User: The target is a bacterial DUF2200 domain-containing protein: MNARLFAMRFADLYPAYVNKAEGKGRTRDEVDTIIAYATGVSSEDLHALVEDPESSTTVGEFFDQATLPANAHLITGSVCGVKVQEVDDPTMKKIRILDELIDELAKGKAMEKILR
The starting binder is a nanobody: QVQLVESGGGSVQAGGSLRLSCVASGDIDDNVMMGWFRQAPGKEREGVAALLTFISGAYYADSVKGRFTVSLDNAKNTVYLQMNSLKPEDTALYYCAANAPGWNFLRSVGGIDYWGQGTQVTVSA

Co-folded model of the target and the binder:
Amino acid sequence: MNARLFAMRFADLYPAYVNKAEGKGRTRDEVDTIIAYATGVSSEDLHALVEDPESSTTVGEFFDQATLPANAHLITGSVCGVKVQEVDDPTMKKIRILDELIDELAKGKAMEKILR
Amino acid sequence: QVQLVESGGGSVQAGGSLRLSCVASGDIDDNVMMGWFRQAPGKEREGVAALLTFISGAYYADSVKGRFTVSLDNAKNTVYLQMNSLKPEDTALYYCAANAPGWNFLRSVGGIDYWGQGTQVTVSA
Repeated sequence: MNARLFAMRFADLYPAYVNKAEGKGRTRDEVDTIIAYATGVSSEDLHALVEDPESSTTVGEFFDQATLPANAHLITGSVCGVKVQEVDDPTMKKIRILDELIDELAKGKAMEKILR
Repeated sequence: QVQLVESGGGSVQAGGSLRLSCVASGDIDDNVMMGWFRQAPGKEREGVAALLTFISGAYYADSVKGRFTVSLDNAKNTVYLQMNSLKPEDTALYYCAANAPGWNFLRSVGGIDYWGQGTQVTVSA
């Protein structure tokens, strides 16, 4: 399993999502909205975490505590060769769900369609 | 053991473009990050761009944002660096790197498991 990924600081992963979206003309605000939707973490708490250079919250810790949206079962697709709906590990599945939604944002999908 | 082989370096005039390739082979299934570093004469090796292999997303040094794009072709186990709007200060030996340490991949060469031999990029004024 992806022990190196889970040990990574979430604050170090977050810029990768923002970079992907901004590279396609989407915004950090849209990324933050999607993260809040996919994980149940408020935008205020998200900002406190990612803007603190001393934050030690790992990817594994962040996603273990995440609460998926009620319609998470409707989130399907493939990113990096992995079908989101086929992921068994609960924490990895949460990560893959967020990755799918950010990929949809980067491909130009409207926010109301992303936020199922 | 992972082997990394870079190609695509060369000489271009300022404003030009180059595309670097890095082919990974060997025991690559555990790679989490792959990326590019560069070293100009008399300077320390610095991170340029990196991506996560399990989650889509990329990181860029501030000096190259908007000009360089890193990408991965999983079927070919190849990481690319598309370099546009090249400047003389981009002149350097470019290294592929894999299996990054924890956070701060682009800020540190420590703990990088695998390095390529490098490919030279030269940008004339």
With each chain numbered sequentially, where do they meet?

Advisor: On a mostly helical surface. The binder's CDR2 reaches target L5, M8, D12, A16, Y17, N19, K20, I95, R96 and D99, while CDR1 and CDR3 meet target R4. All structures and outcomes here are computed, not measured.

User: Should I expect N99E with N104A to leave binding intact?

Advisor: Yes, predicted binding is about the same. These CDR3 asparagines only graze target R4 and D12, and their replacements make no lasting contact, so little seems at stake. The start remains the working design.

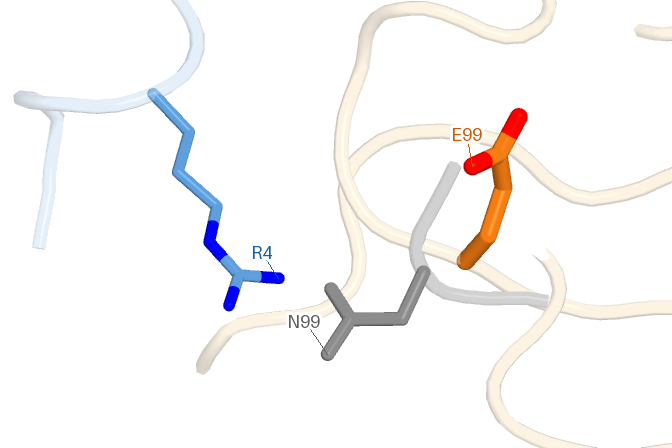
N99E near target R4, with the old side chain gray, the new one orange and target residues blue. The close-ups each come from a single predicted structure, whose polar contacts are dashed; the description keeps to bonds found in a majority of the models.

User: Is the G57R, Y59H variant a tighter or looser binder?

Advisor: Far looser, by prediction, with no reliable pose. Binder Y59 hydrogen-bonds to the backbone of target D12 and rests against D12 and A16. Histidine may fall short, or arginine may crowd position 57, beside target A16.

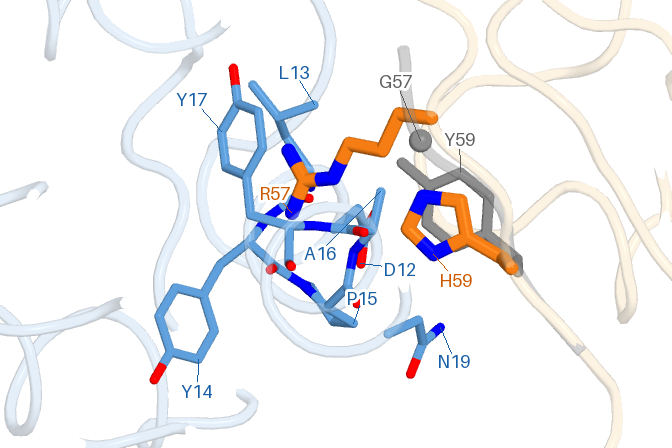
G57R and Y59H laid onto the earlier pose, near target D12, A16 and Y17.

User: With I55V and S56R, would the complex be more or less stable?

Advisor: Less stable in the model, and its pose is uncertain. Binder I55 nestles against target L5, Y17, I95 and D99, while S56 hydrogen-bonds to target K20 and D99. The shorter valine may underfill that largely hydrophobic patch, but the two effects are not separated.

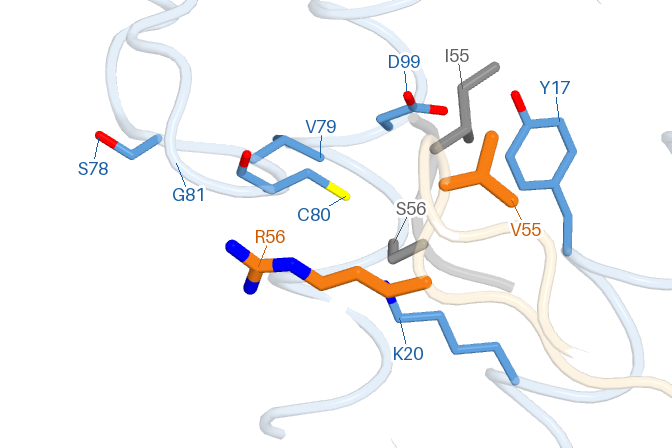
I55V and S56R near target Y17, K20 and D99.

User: If the working design acquires L52E and S56R, which way does binding move?

Advisor: Sharply downward, the prediction says, with no dependable pose. Besides changing serine 56, this puts a charge where binder L52 lies against target M8, plausibly a poor match for methionine.

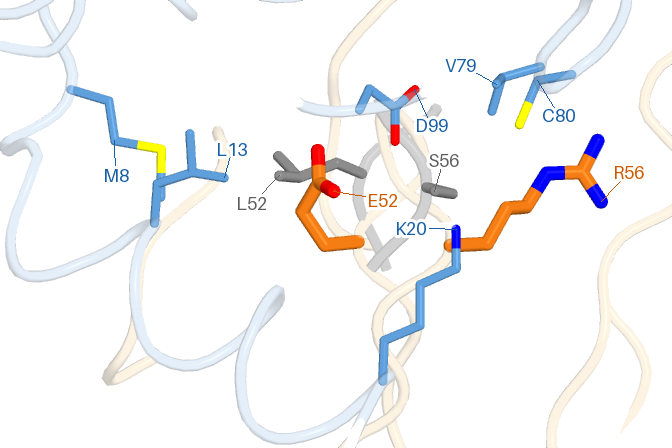
L52E and S56R near target M8, K20 and D99.

User: Does A58T with Y59R reduce binding?

Advisor: Yes, predicted binding falls, and the pose is unresolved. Binder A58 hydrogen-bonds through its backbone to target N19. Branched threonine could disturb that, and arginine lacks the ring that Y59 lays on target A16.

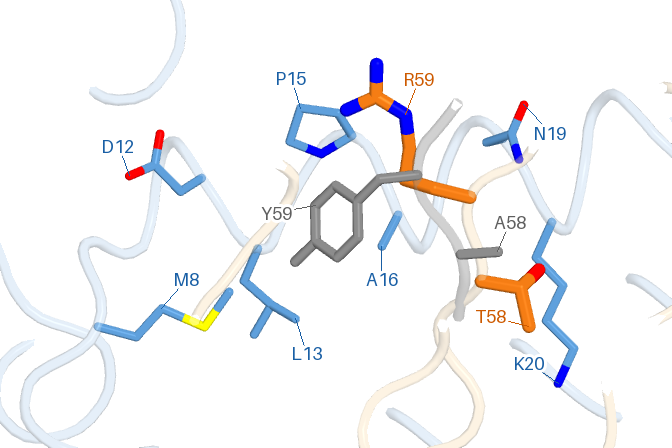
A58T and Y59R near target D12, A16 and N19.

User: Should I expect F54Y, A100L and D113N to change binding?

Advisor: No, it is predicted to hold, and the working design stays. Tyrosine 54 keeps the backbone hydrogen bond to target R96 but no longer leans on target N2. Position 113 loses its salt bridge to target R4, while binder L100 gains a backbone hydrogen bond there, possibly compensating.

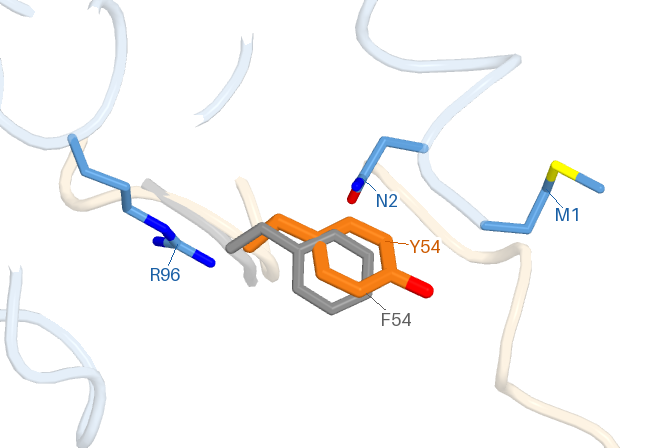
F54Y near target N2 and R96.

User: Is the S56K, Y59D variant tighter or looser?

Advisor: Predicted looser, without a trustworthy pose. Binder S56 and Y59 both supply hydrogen bonds. Aspartate 59 also removes the ring and brings negative charge toward target D12, which may repel it.

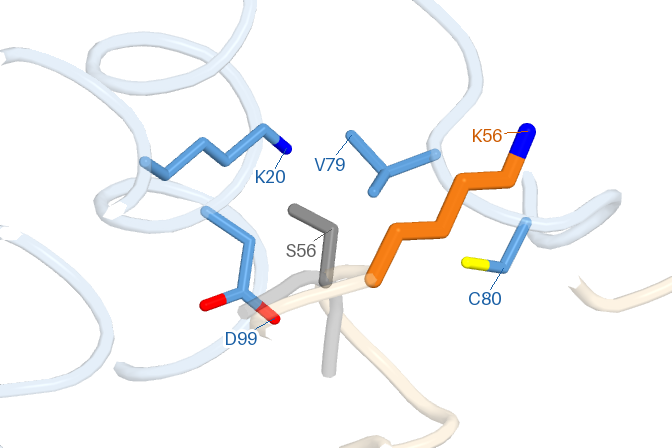
S56K near target K20 and D99.

User: Would F54Q, S56R and D113E make the complex more or less stable?

Advisor: More stable, as modelled, and this becomes the working design. Binder R56 forms salt bridges with target D99, E100 and D103, apparently outweighing the nearby positive K20 and K107. Binder Q54 adds a hydrogen bond to target R96, and E113 keeps the bridge to R4, though A58 loses its bond to N19. No replacement earns sole credit, but the earlier S56R losses now point toward I55V and L52E.

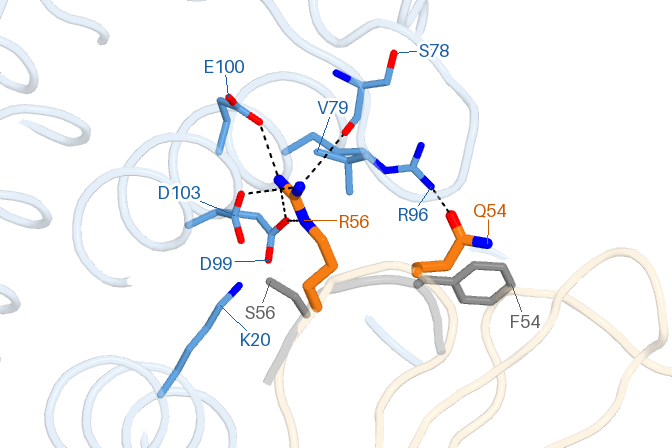
S56R and F54Q near target R96, D99, E100 and D103.

User: Which way does binding move with G57V and W103P?

Advisor: Upward, by prediction, and both are carried forward. Where glycine hardly reached the target, valine 57 settles against target L13 and Y17, probably adding hydrophobic contact. Proline 103 touches target D12, as tryptophan did.

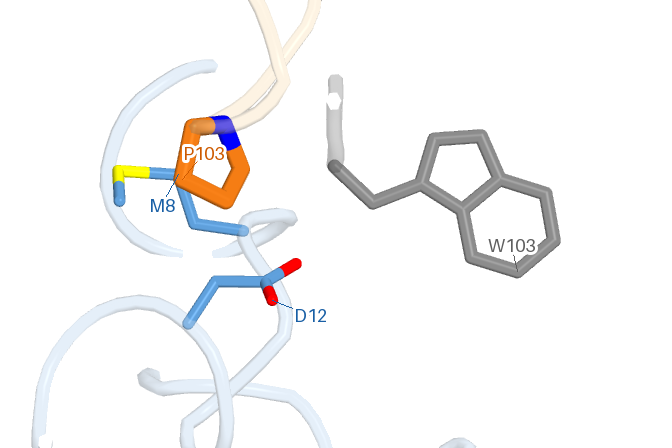
W103P near target M8 and D12, with the old binder laid onto the new pose.

User: Does V57L with G102M reduce binding?

Advisor: Yes, the predicted drop is large, and no pose is convincing. Leucine may overfill valine's place by target L13 and Y17, or methionine may not fit where binder G102 skims target M8.

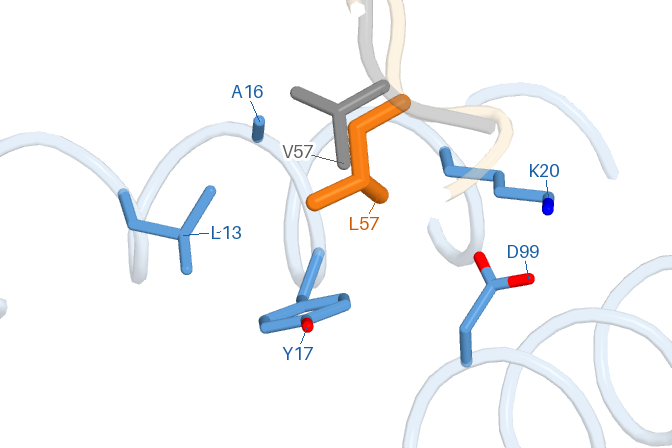
V57L near target L13, A16 and Y17.

User: Should I expect T53S with Y59E to leave binding intact?

Advisor: No, predicted binding is much worse, with no settled pose. Binder T53 merely brushes target C80, so suspicion falls on trading the bonded tyrosine for an acid near target D12.

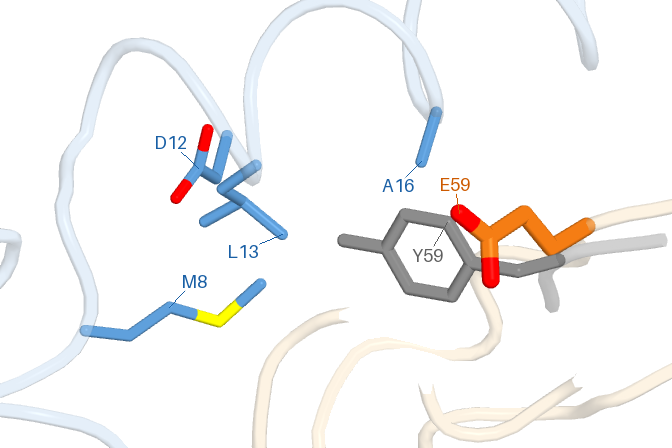
Y59E near target D12 and A16.

User: Is the D30G, E113L variant tighter or looser?

Advisor: Neither; predicted affinity about matches the working design, which stays. Leucine 113 gives up the salt bridge to target R4, while glycine 30 in CDR1 gains a backbone hydrogen bond to it. The bridge again looks replaceable.

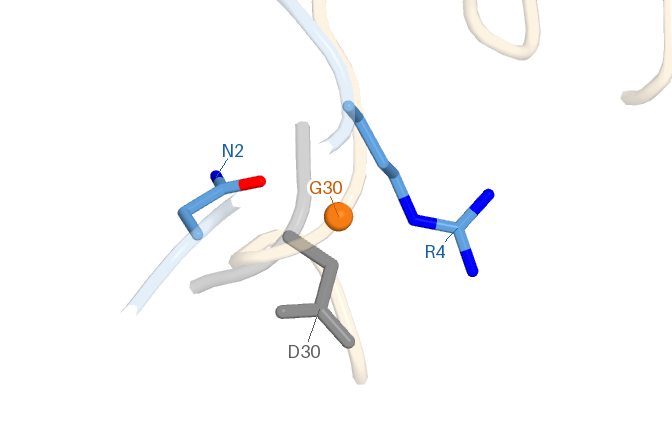
D30G near target N2 and R4.

User: Would I55D and P103L make the complex more or less stable?

Advisor: Far less stable in the prediction, which finds no firm pose. Binder I55 lies against target I95 and D99, so aspartate would face both a hydrophobic side chain and a like charge. Losing the proline at target D12 may also contribute.

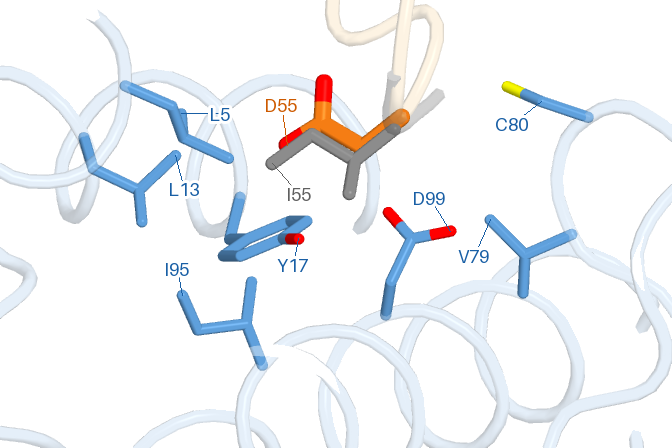
I55D laid onto the earlier pose, near target Y17, I95 and D99.

User: With A58G and A100P, which way does binding go?

Advisor: Upward, as computed, and the working design takes both. Glycine 58 grazes target A16 as alanine did, proline 100 now just reaches target R4, and binder V57 shifts from target L13 to A16. These small changes hardly explain the gain; loop shape may matter.

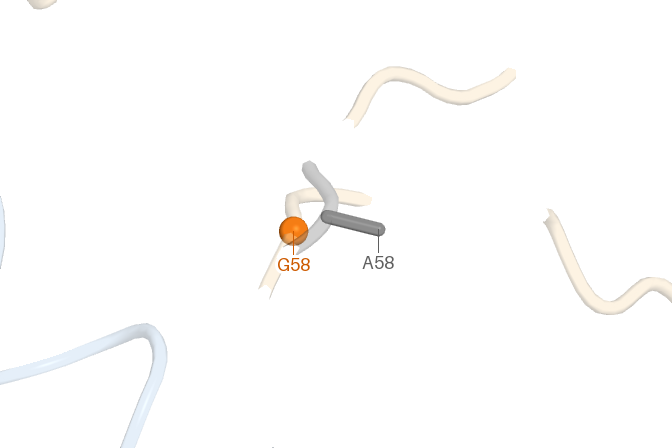
A58G, with no target residue close enough to be drawn.

User: Does G111E with I112V reduce binding?

Advisor: No, predicted binding increases, and both are kept. Neither CDR3 position holds a target contact before or after. Binder Q54 newly touches target M92, so any effect is presumably indirect.

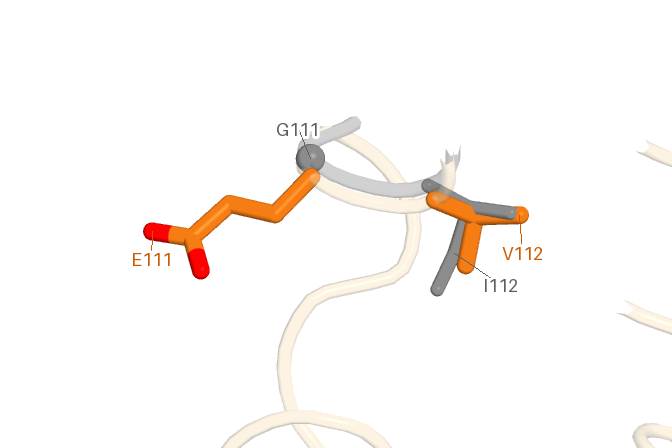
G111E and I112V, with no target residue close enough to be drawn.

User: Should I expect N99S with G102I to change binding?

Advisor: Yes, greatly for the worse, by prediction. Binder N99 now rests on target R4 and G102 skims M8, but neither replacement keeps contact. Although binder P100 moves onto R4, CDR2 loses contacts with target L5, M92 and I95, suggesting a wider shift.

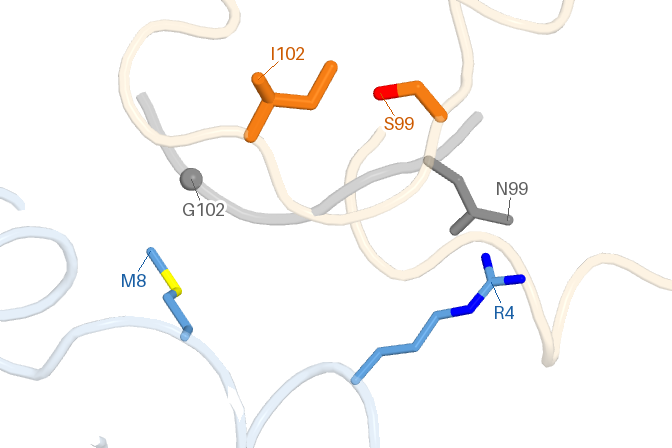
N99S and G102I near target R4 and M8.

User: Is the T53P, R56G variant tighter or looser?

Advisor: Much looser, in the model. Proline 53 brushes target C80 as threonine did, but glycine 56 forfeits the salt bridges to target D99, E100 and D103, the likely main cost. Other CDR2 contacts rearrange, with I55 gaining target L5 and L13, yet they do not compensate.

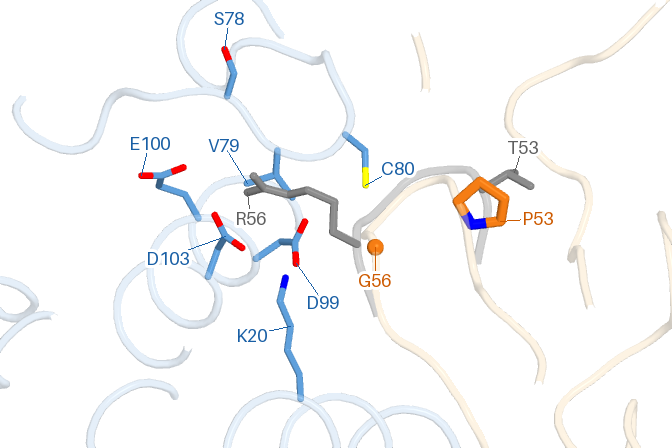
T53P and R56G near target C80, D99, E100 and D103.

User: Would P101E and P103R make the complex more or less stable?

Advisor: Much less stable, as predicted, with no credible pose. Binder P101 sits against target R4 and M8, and P103 against D12. The new charges look complementary to R4 and D12, but the prolines' compact fit and rigidity may matter more.

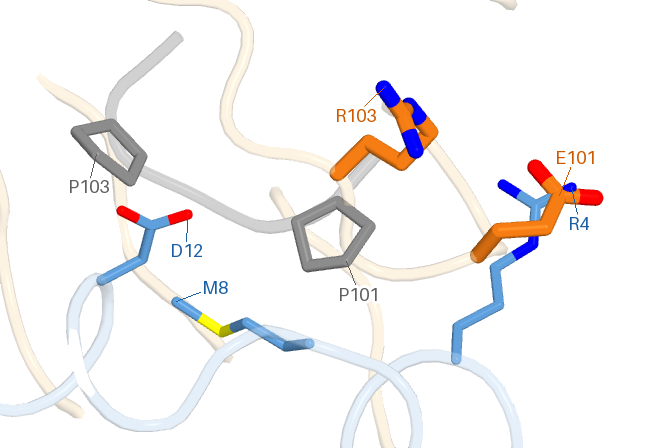
P101E and P103R laid onto the earlier pose, near target R4, M8 and D12.

User: Which design comes out best overall?

Advisor: The one carrying F54Q, S56R, G57V, A58G, A100P, W103P, G111E, I112V and D113E. It is predicted to bind far better than the start, with a confidently modelled interface.
Its sequence is: QVQLVESGGGSVQAGGSLRLSCVASGDIDDNVMMGWFRQAPGKEREGVAALLTQIRVGYYADSVKGRFTVSLDNAKNTVYLQMNSLKPEDTALYYCAANPPGPNFLRSVGEVEYWGQGTQVTVSA

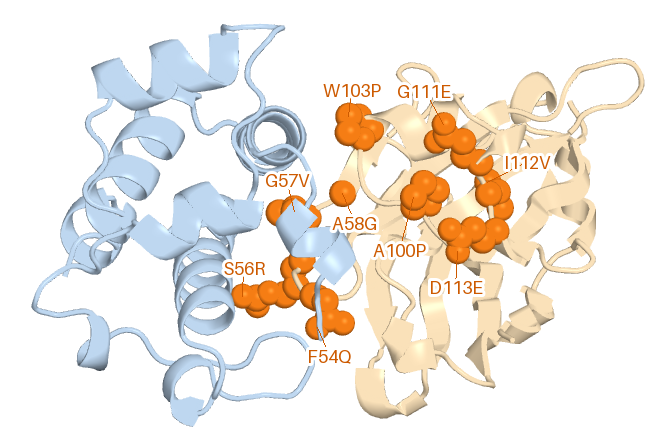
The final complex, with the target pale blue, the binder pale orange and side chains that differ from the start as orange spheres.

User: What does this target want from a binder?

Advisor: The predictions favor an interface led by CDR2. Arginine at 56 meets the target's acidic D99, E100 and D103, and glutamine at 54 hydrogen-bonds to target R96. Hydrophobic L52, I55 and V57 cover target L5, M8, I95, A16 and Y17, while tyrosine at 59 bonds to the backbone of target D12. In CDR3, they favor compact prolines at 101 and 103 against target R4, M8 and D12, with glycine between them. The salt bridge from binder 113 appears optional.

They disfavor acids at binder 52, 55 or 59, a shorter side chain at 55, glycine at 56, anything larger than valine at 57, bulk at 102, and exchanging the prolines at 101 and 103 for charged residues. Because replacements always come in groups, each of these preferences is an inference.